The target is a DUF493 domain-containing protein from an Acidobacteriota bacterium.

Target sequence: MTKNQRDQLQESNTKSDKVELEFPLTYAFKVFVDPRTVKEESLYQLVISLLNRPDCVKNSATKSSKTGKYLSYTLNVALENRTEMENLYNAFKQLHGVKYLL

Starting minibinder: MIYEKLVKALEEADGDFLKIMNKISKILDKVGDEGGSDEELEKIAKIAHYIINRFLGSGEIIDSVEEFKKEVSNII

Modelled complex:
């Protein structure tokens, strides 16, 4: 007997429930971009603008793909609630030149 | 290989969104550091998008390893 079969029965009892994240929370957003379109400073300013807290980005890092086709920005952002997290994902997704989000 | 690592990450995270995302992020960093192709990076990122969108869209976590394998097989 597999645990997945038992999990399926349990999920029918709890499937509608949301997983609650505990806030405040520092979350590492990873944003893959076309190098010519999105600069790290632009992401930094977007986050500050949306959260209206100038110190919400605790640190950041940039990594290039081996071929240089993408840049990966990691922004460690202090989030106060789930709405802030959702707003950032939606804003990053809508930026021209953003290819992938984590 | 990547598929197996992602399945293991899901199993180890046991439905915890932050754990899943942290493990996938580390897999992605390791693939990039080891010279993985843009295609490999894209596949991992697409799987992460699926998990994120499901979580943020409906508040649901990944239900099972079997559902994850089904969704991932179309991406990989």
């Amino acid at each position: 007997m597999t645990k997945n079969q038992r999990d399926q029965l349990q999920e029918s009892n709890t499937k509608s429930d949301k997983v609650e994240l505990e806030f405040p929370l520092t979350y590492a957003f990873k944003v893959f971009v076309d190098p010519r379109t999105v600069k790290e400073e632009s992401l930094y300013q977007l986050v500050i603008s949306l959260l209206n807290r100038p110190d919400c980005v605790k640190n950041s890092a940039t990594k290039s793909s081996k071929t240089g086709k993408y840049l990966s920005y990691t922004l460690n952002v202090a989030l106060e609630n789930r709405t802030e997290m959702e707003n950032l994902y939606n804003a990053f997704k809508q930026l021209h030149g953003v290819k992938y989000l984590l | 290989m990547i598929y197996e690592k992602l399945v293991k990450a899901l199993e180890e995270a046991d439905g915890d969104f932050l754990k899943i995302m942290n493990k996938i992020s580390k897999i992605l960093d390791k693939v990039g550091d080891e010279g993985g192709s843009d295609e490999e990076l894209e596949k991992i990122a697409k799987i992460a998008h699926y998990i994120i969108n499901r979580f943020l869209g409906s508040g649901e976590i990944i239900d099972s390893v079997e559902e994850f394998k089904k969704e991932v097989s179309n991406i990989i």

Every structure here, and every verdict on whether binding rises, falls or holds, is computed rather than measured.

The first mutant, E42L+V65I+E66T, leaves predicted binding about where it was. E42, on the binder's third helix, rests against the target's Y100 and hydrogen-bonds to it. Leucine cannot make that bond, but it lies against both Y100 and Y70, perhaps a fair exchange. Binder positions 65 and 66, on the fourth helix, make no lasting contact before or after. The starting design remains the reference, the best so far, on which each new mutant is built.

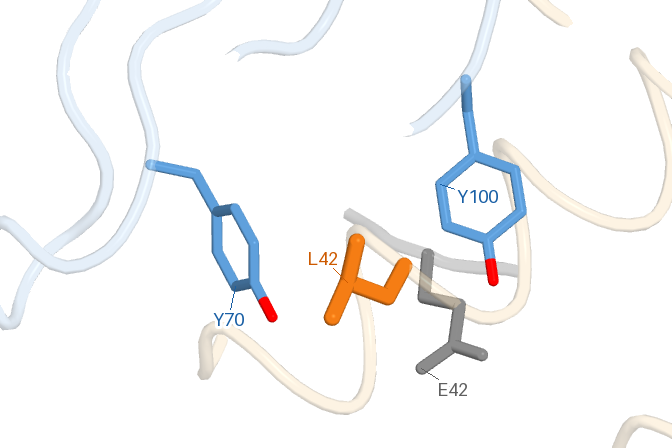
E42L beside the target's Y70 and Y100, with the old side chain in gray, the new one in orange and target residues in blue. Throughout, dashed lines are the polar contacts of just the one model drawn; the description keeps to bonds found in a majority of the models.

E42K also makes little difference to computed binding. Lysine still leans on the target's Y100, without the hydrogen bond, and binder D38 picks up a salt bridge to the target's K69. Since even a charge reversal is tolerated, the glutamate's bond appears dispensable.

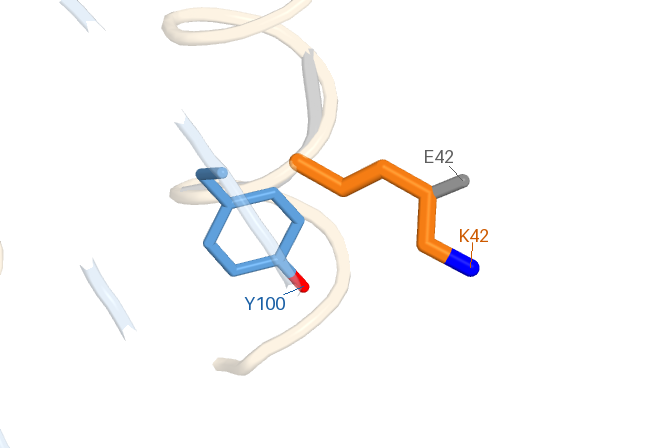
E42K and the target's Y100, with the old binder overlaid on the new pose.

G35F+I52K+G59T is predicted to weaken binding. Binder I52, on the third helix, sits against the target's Y89 and L102. Lysine keeps Y89 and bonds to the backbone of L101, but gives up L102 and brings a charge into a greasy patch. In the binder's loops, F35 finds no steady partner, and T59 loses the backbone hydrogen bond that glycine made to the target's V19. The pose also moves, and the blame cannot be assigned to one swap.

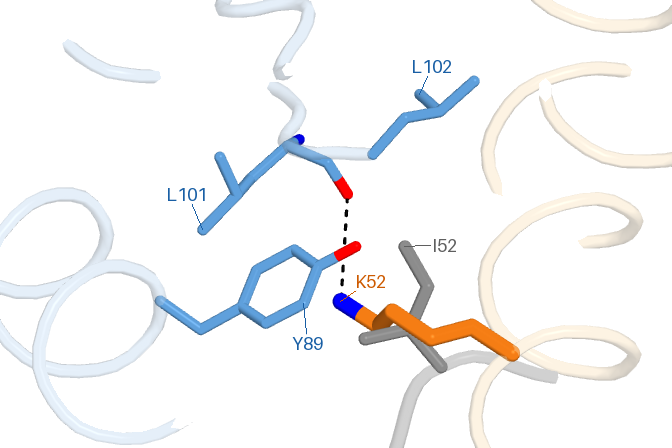
I52K among the target's Y89, L101 and L102.

With L18G+A45R+I61V, computed binding goes down sharply. The model cannot place this mutant reliably, so only the old contacts offer clues. Binder L18 covered the target's L21, L25 and Y27, A45 sat against Y100, and I61 touched V19. Glycine strips away a hydrophobic side chain and may loosen the second helix, while arginine may be too large for the alanine's space. Either could be responsible.

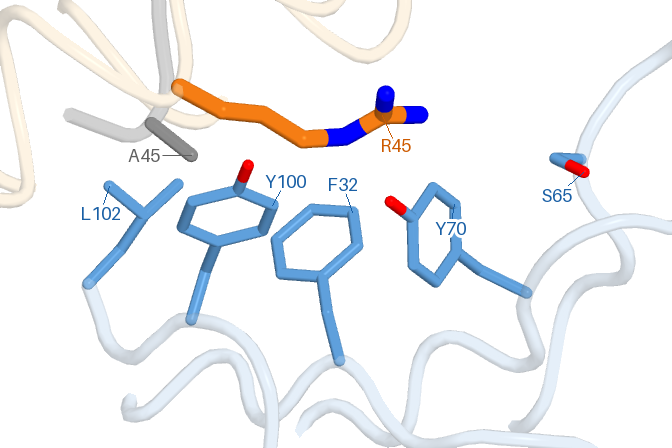
A45R with the target's F32, S65, Y70, Y100 and L102.

D38Q+A45G+L56V is expected to reduce affinity. All three swaps lie on the binder's third helix. Glutamine at 38 trades a hydrogen bond to the target's T67 for one to Y70, and drops a negative charge beside K69. Glycine at 45 only grazes the target's Y100, while valine at 56 still reaches Y89. Thinner packing and a less stable helix are plausible causes, though the swaps are not tested separately.

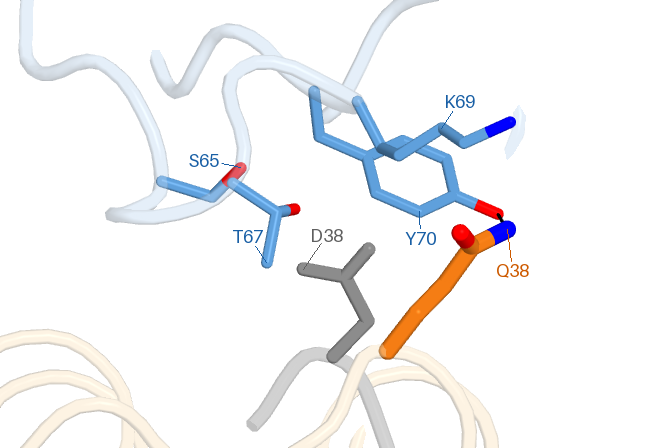
D38Q near the target's S65, T67, K69 and Y70.

A48N lowers predicted binding and leaves the binder's placement uncertain. In the reference, this third-helix alanine sits against the target's L102. Asparagine is both larger and polar, and a close fit against a leucine probably offers it neither room nor a hydrogen-bond partner.

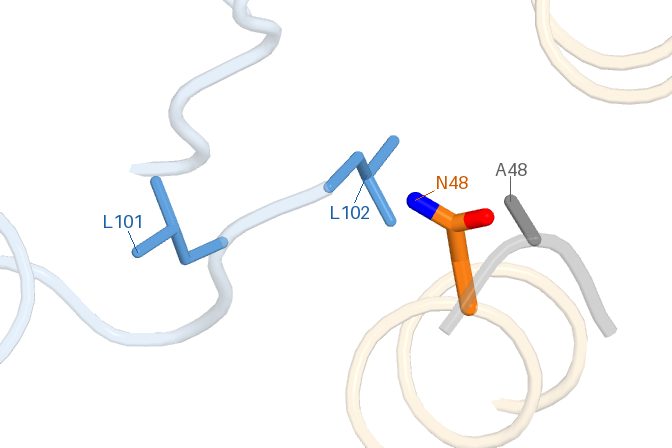
A48N next to the target's L101 and L102.

For E60K, computed binding is essentially unchanged. The glutamate, in a binder loop, has no regular partner on the target. Lysine reaches the target's D17, but no salt bridge appears, and binder E42 loses its hydrogen bond to Y100. An extra touch at the edge of the interface seems to be worth little.

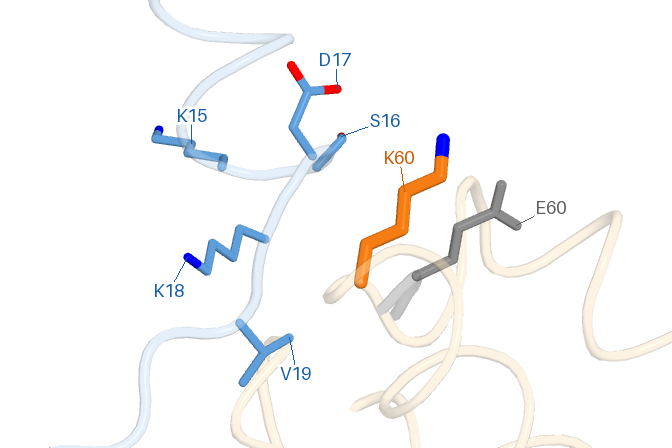
E60K alongside target residues K15, S16, D17, K18 and V19.

G35A is predicted to weaken binding. Both glycine and alanine merely brush the target's K66, so the contacts do not explain the loss. Position 35 lies in the loop between the binder's second and third helices, which may need a backbone shape that glycine adopts most easily. That would also fit the earlier mutant containing G35F.

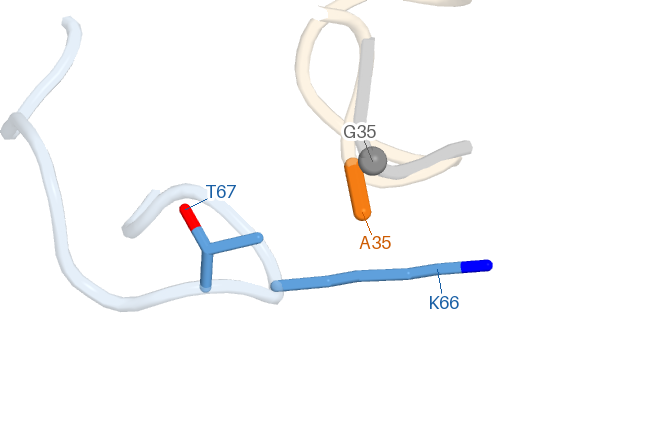
G35A near the target's K66 and T67, with the old binder superposed on the new pose.

D38E+E60M is expected to preserve affinity. Glutamate at binder position 38 does what aspartate did, hydrogen-bonding to the target's T67 and lying against K69 and Y70. Methionine at 60 stays as unengaged as the residue it replaces. None of the swaps so far is carried forward.

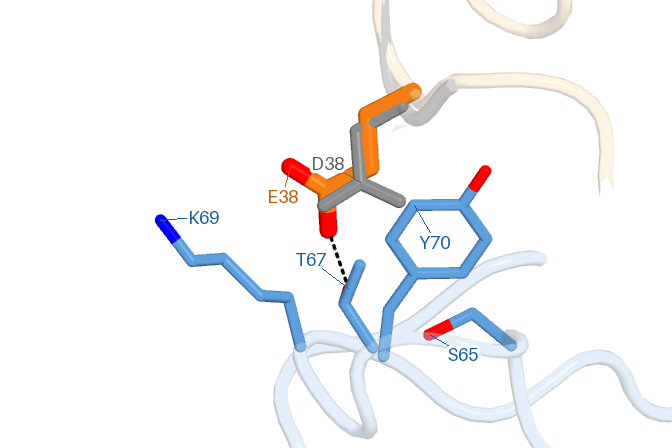
D38E with the target's S65, T67, K69 and Y70.

I52L is predicted to strengthen binding. Leucine keeps the isoleucine's contacts with the target's Y89 and L102 and adds L101. Nearby, binder H49 settles against Y89, although a few contacts fade elsewhere. The two side chains are isomers, so shape is the likely explanation: leucine branches farther from the backbone, which may fill this hydrophobic patch better, and it is also more comfortable in a helix. This mutant becomes the reference.

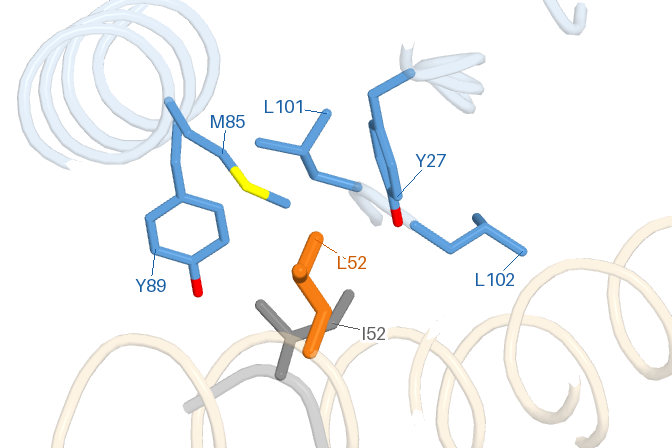
I52L among the target's Y27, M85, Y89, L101 and L102.

Computed binding goes up with G32M+G57K. Neither binder glycine had a steady contact. M32, on the second helix, now stretches across the target's F32, K63, S64, S65 and S72, covering an aromatic ring and the surface beside it. K57, on the third helix, lands near the target's K93, an unpromising pairing of like charges. The contacts point to methionine, but replacing either glycine could also steady its helix. Both swaps join I52L in the reference.

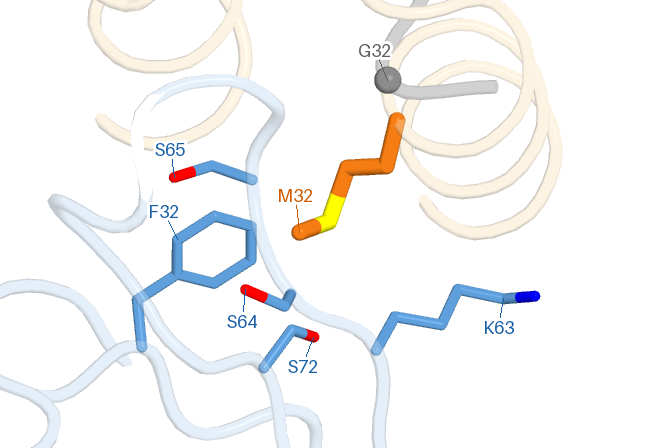
G32M against the target's F32, K63, S64, S65 and S72.

L10F+D29M+N53K is expected to enhance affinity. On the binder's second helix, M29 gives up the aspartate's salt bridge to the target's K30 and instead lies along K30 and K63, whose long carbon stems can serve as a hydrophobic surface. Binder K53 stays against the target's Y89 without the asparagine's hydrogen bond, and K57 is no longer close to K93. Position 10, on the first helix, remains out of contact. Which swap helps is unresolved, but those polar bonds can evidently be spared, and all three enter the reference.

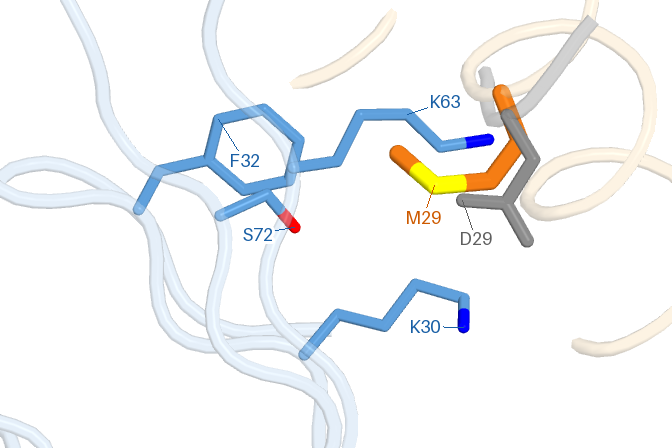
D29M with the target's K30, F32, K63 and S72.

K5D+D33N+A48G has no clear effect on predicted binding. Binder position 5 is away from the target, and N33 replaces a salt bridge to the target's K63 with a hydrogen bond. Glycine at 48 only skims the target's L101 and L102. Set beside A48N, this suggests that staying small matters more there than the alanine's own contact.

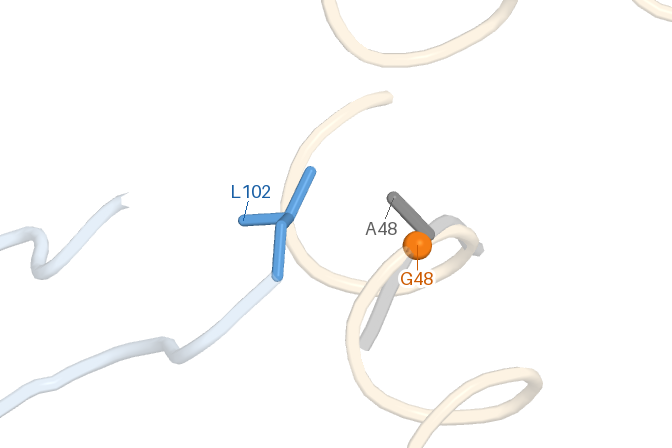
A48G beside the target's L102.

M32K is predicted to weaken binding severely. Lysine still touches the target's F32 and S65, reaches Y70 and hydrogen-bonds to S72, but it no longer covers K63 and S64. Binder M21 also loses the target's L102, and D38 loses T67. The likely problem is a positive charge pressed against an aromatic patch already flanked by target lysines. This single swap shows how much the residue at 32 matters.

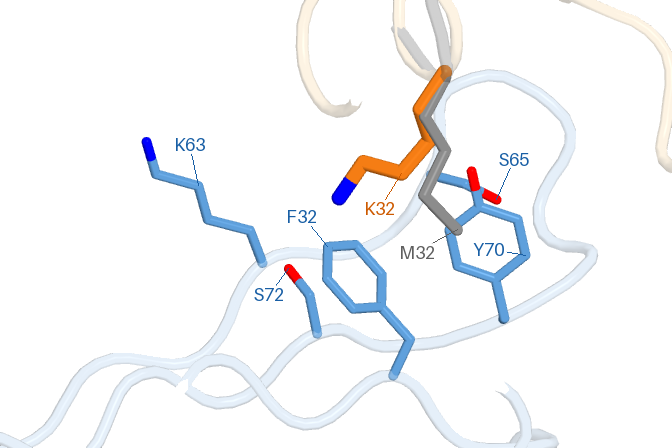
M32K with the target's F32, K63, S65, Y70 and S72, the old binder overlaid on the new pose.

With D33N alone, computed binding holds steady. As before, the salt bridge from the binder's second helix to the target's K63 becomes a hydrogen bond. A neutral polar partner appears to serve this lysine about as well as an acid.

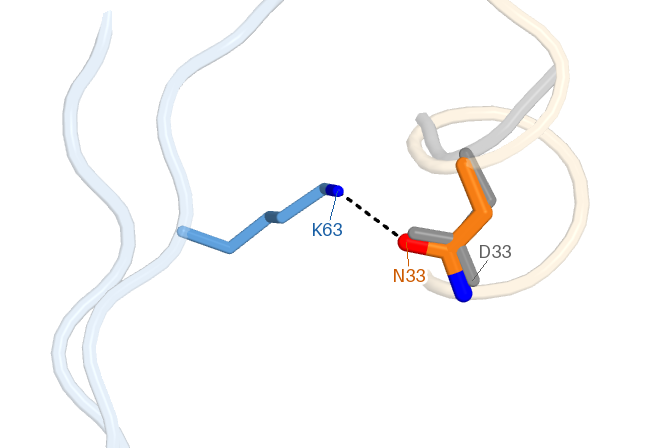
D33N and the target's K63.

D38E, now on its own, is expected to leave affinity much the same. This time the pose shifts, and glutamate lets go of the target's T67 and K69, making only glancing contact with Y70, K99 and Y100. Binder L28 and M29 find new partners while M29 and M32 lose some old ones. The hydrogen bond to T67 therefore looks optional, at least when other contacts can adjust.

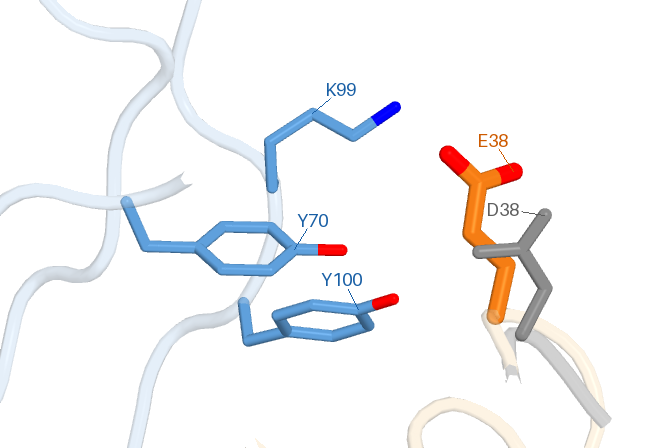
D38E near the target's Y70, K99 and Y100, with the old binder superposed on the new pose.

Computed binding goes down steeply for G36V+E42D+L52N. Asparagine at binder position 52 keeps the target's Y89 but loses L101 and L102. D42 hydrogen-bonds to Y100 while giving up the links to K69 and Y70 that E42 has in this reference. V36 replaces a loop glycine that grazed the target's K66 and finds no partner, and the binder shifts position. A polar residue in the hydrophobic patch is a natural suspect, as with I52K, but both mutants also replace loop glycines.

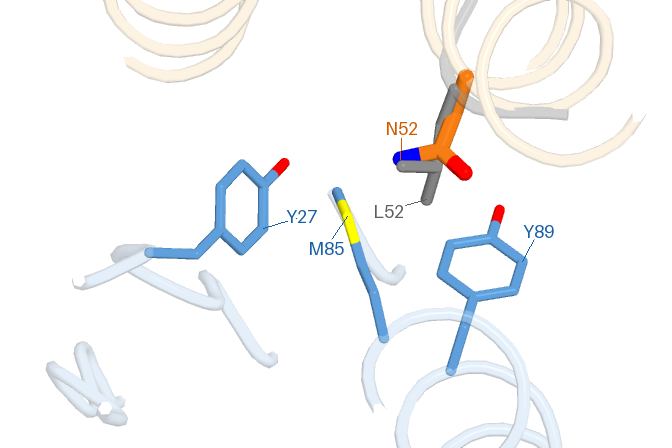
L52N with the target's Y27, M85 and Y89.

L28F+L41H is expected to reduce affinity, even though both new side chains reach the target's Y100. F28, on the binder's second helix, retains the leucine's contacts with the target's F32 and L102, while H41, on the third, replaces a leucine that hardly met S65. Meanwhile binder M21 loses L102, and M32 loses K63 and S64. The rings may crowd their neighbors out of better positions, though their separate effects are unknown.

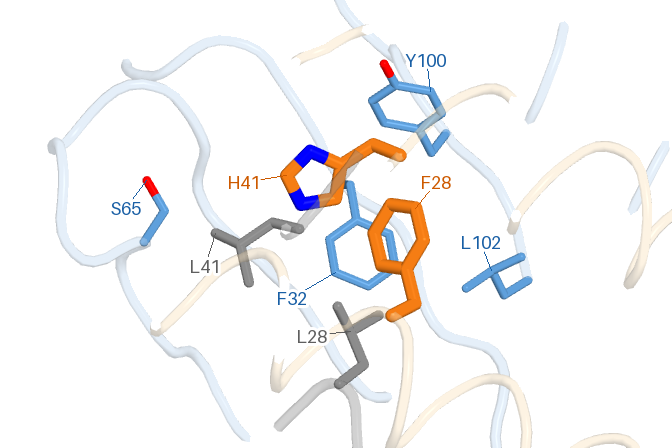
L28F and L41H with the target's F32, S65, Y100 and L102.

I61V barely moves predicted binding. Valine in this binder loop still meets the target's V19, so the extra carbon of isoleucine seems unnecessary. It also makes I61V an unlikely cause of the large drop computed for L18G+A45R+I61V.

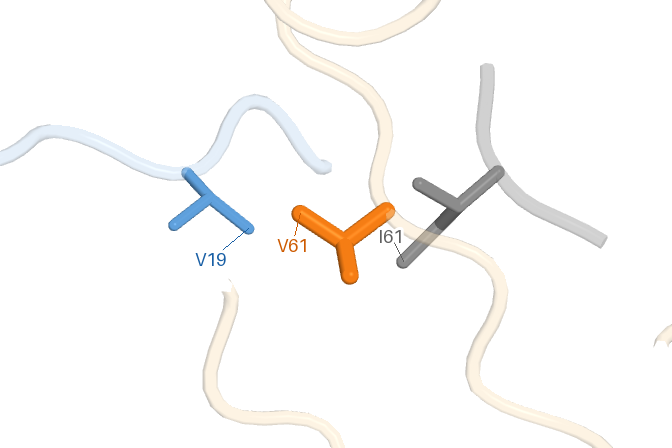
I61V against the target's V19.

The best design overall carries L10F+D29M+G32M+I52L+N53K+G57K. It is predicted to bind far more strongly than the starting minibinder, and its interface is modelled with confidence.

Final sequence: MIYEKLVKAFEEADGDFLKIMNKISKILMKVMDEGGSDEELEKIAKIAHYILKRFLKSGEIIDSVEEFKKEVSNII

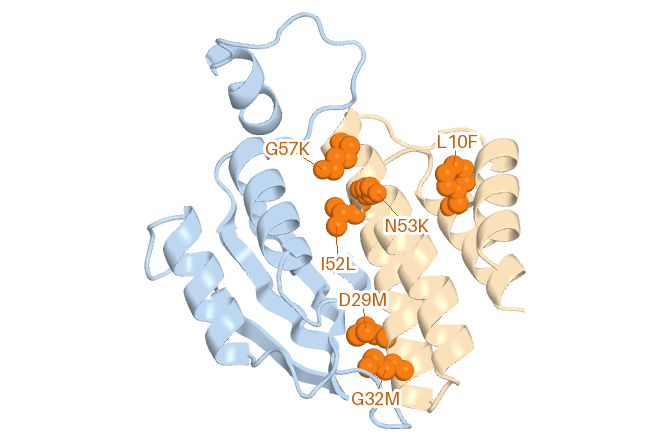
The whole final complex, with the target in pale blue, the binder in pale orange and side chains that differ from the start as orange spheres.

For this target, the predictions favor well-fitted hydrophobic side chains on the binder's second and third helices. The clearest preferences are leucine at 52, against the target's Y89, L101 and L102, and methionine at 32, across the target's F32 and the stretch from K63 to S65. Methionine at 29 suits the stems of the target's K30 and K63, though it was only tried in company.

Around these, binder F17, L18 and F55 cover the area by the target's L21, M21 and L28 meet L102, and H49 and L56 lie against Y89. These roles rest mainly on modelled contacts. The predictions favor a small residue at binder position 48 and glycine at 35, with weaker evidence for keeping alanine at 45 and glycine at 59, whose backbone bonds to the target's V19.

The polar edge is more forgiving: binder 33 accepts aspartate or asparagine, 38 takes either acid, and 42 and 60 tolerated charge reversal in the starting design. The changes to avoid are lysine at 32 and asparagine at 48 and, less certainly, polar residues at 52, loss of the side chain at 18, and rings at 28 and 41 together. Added contacts alone do not ensure better predicted binding; what appears to count is covering the target's hydrophobic patches without displacing the side chains already there.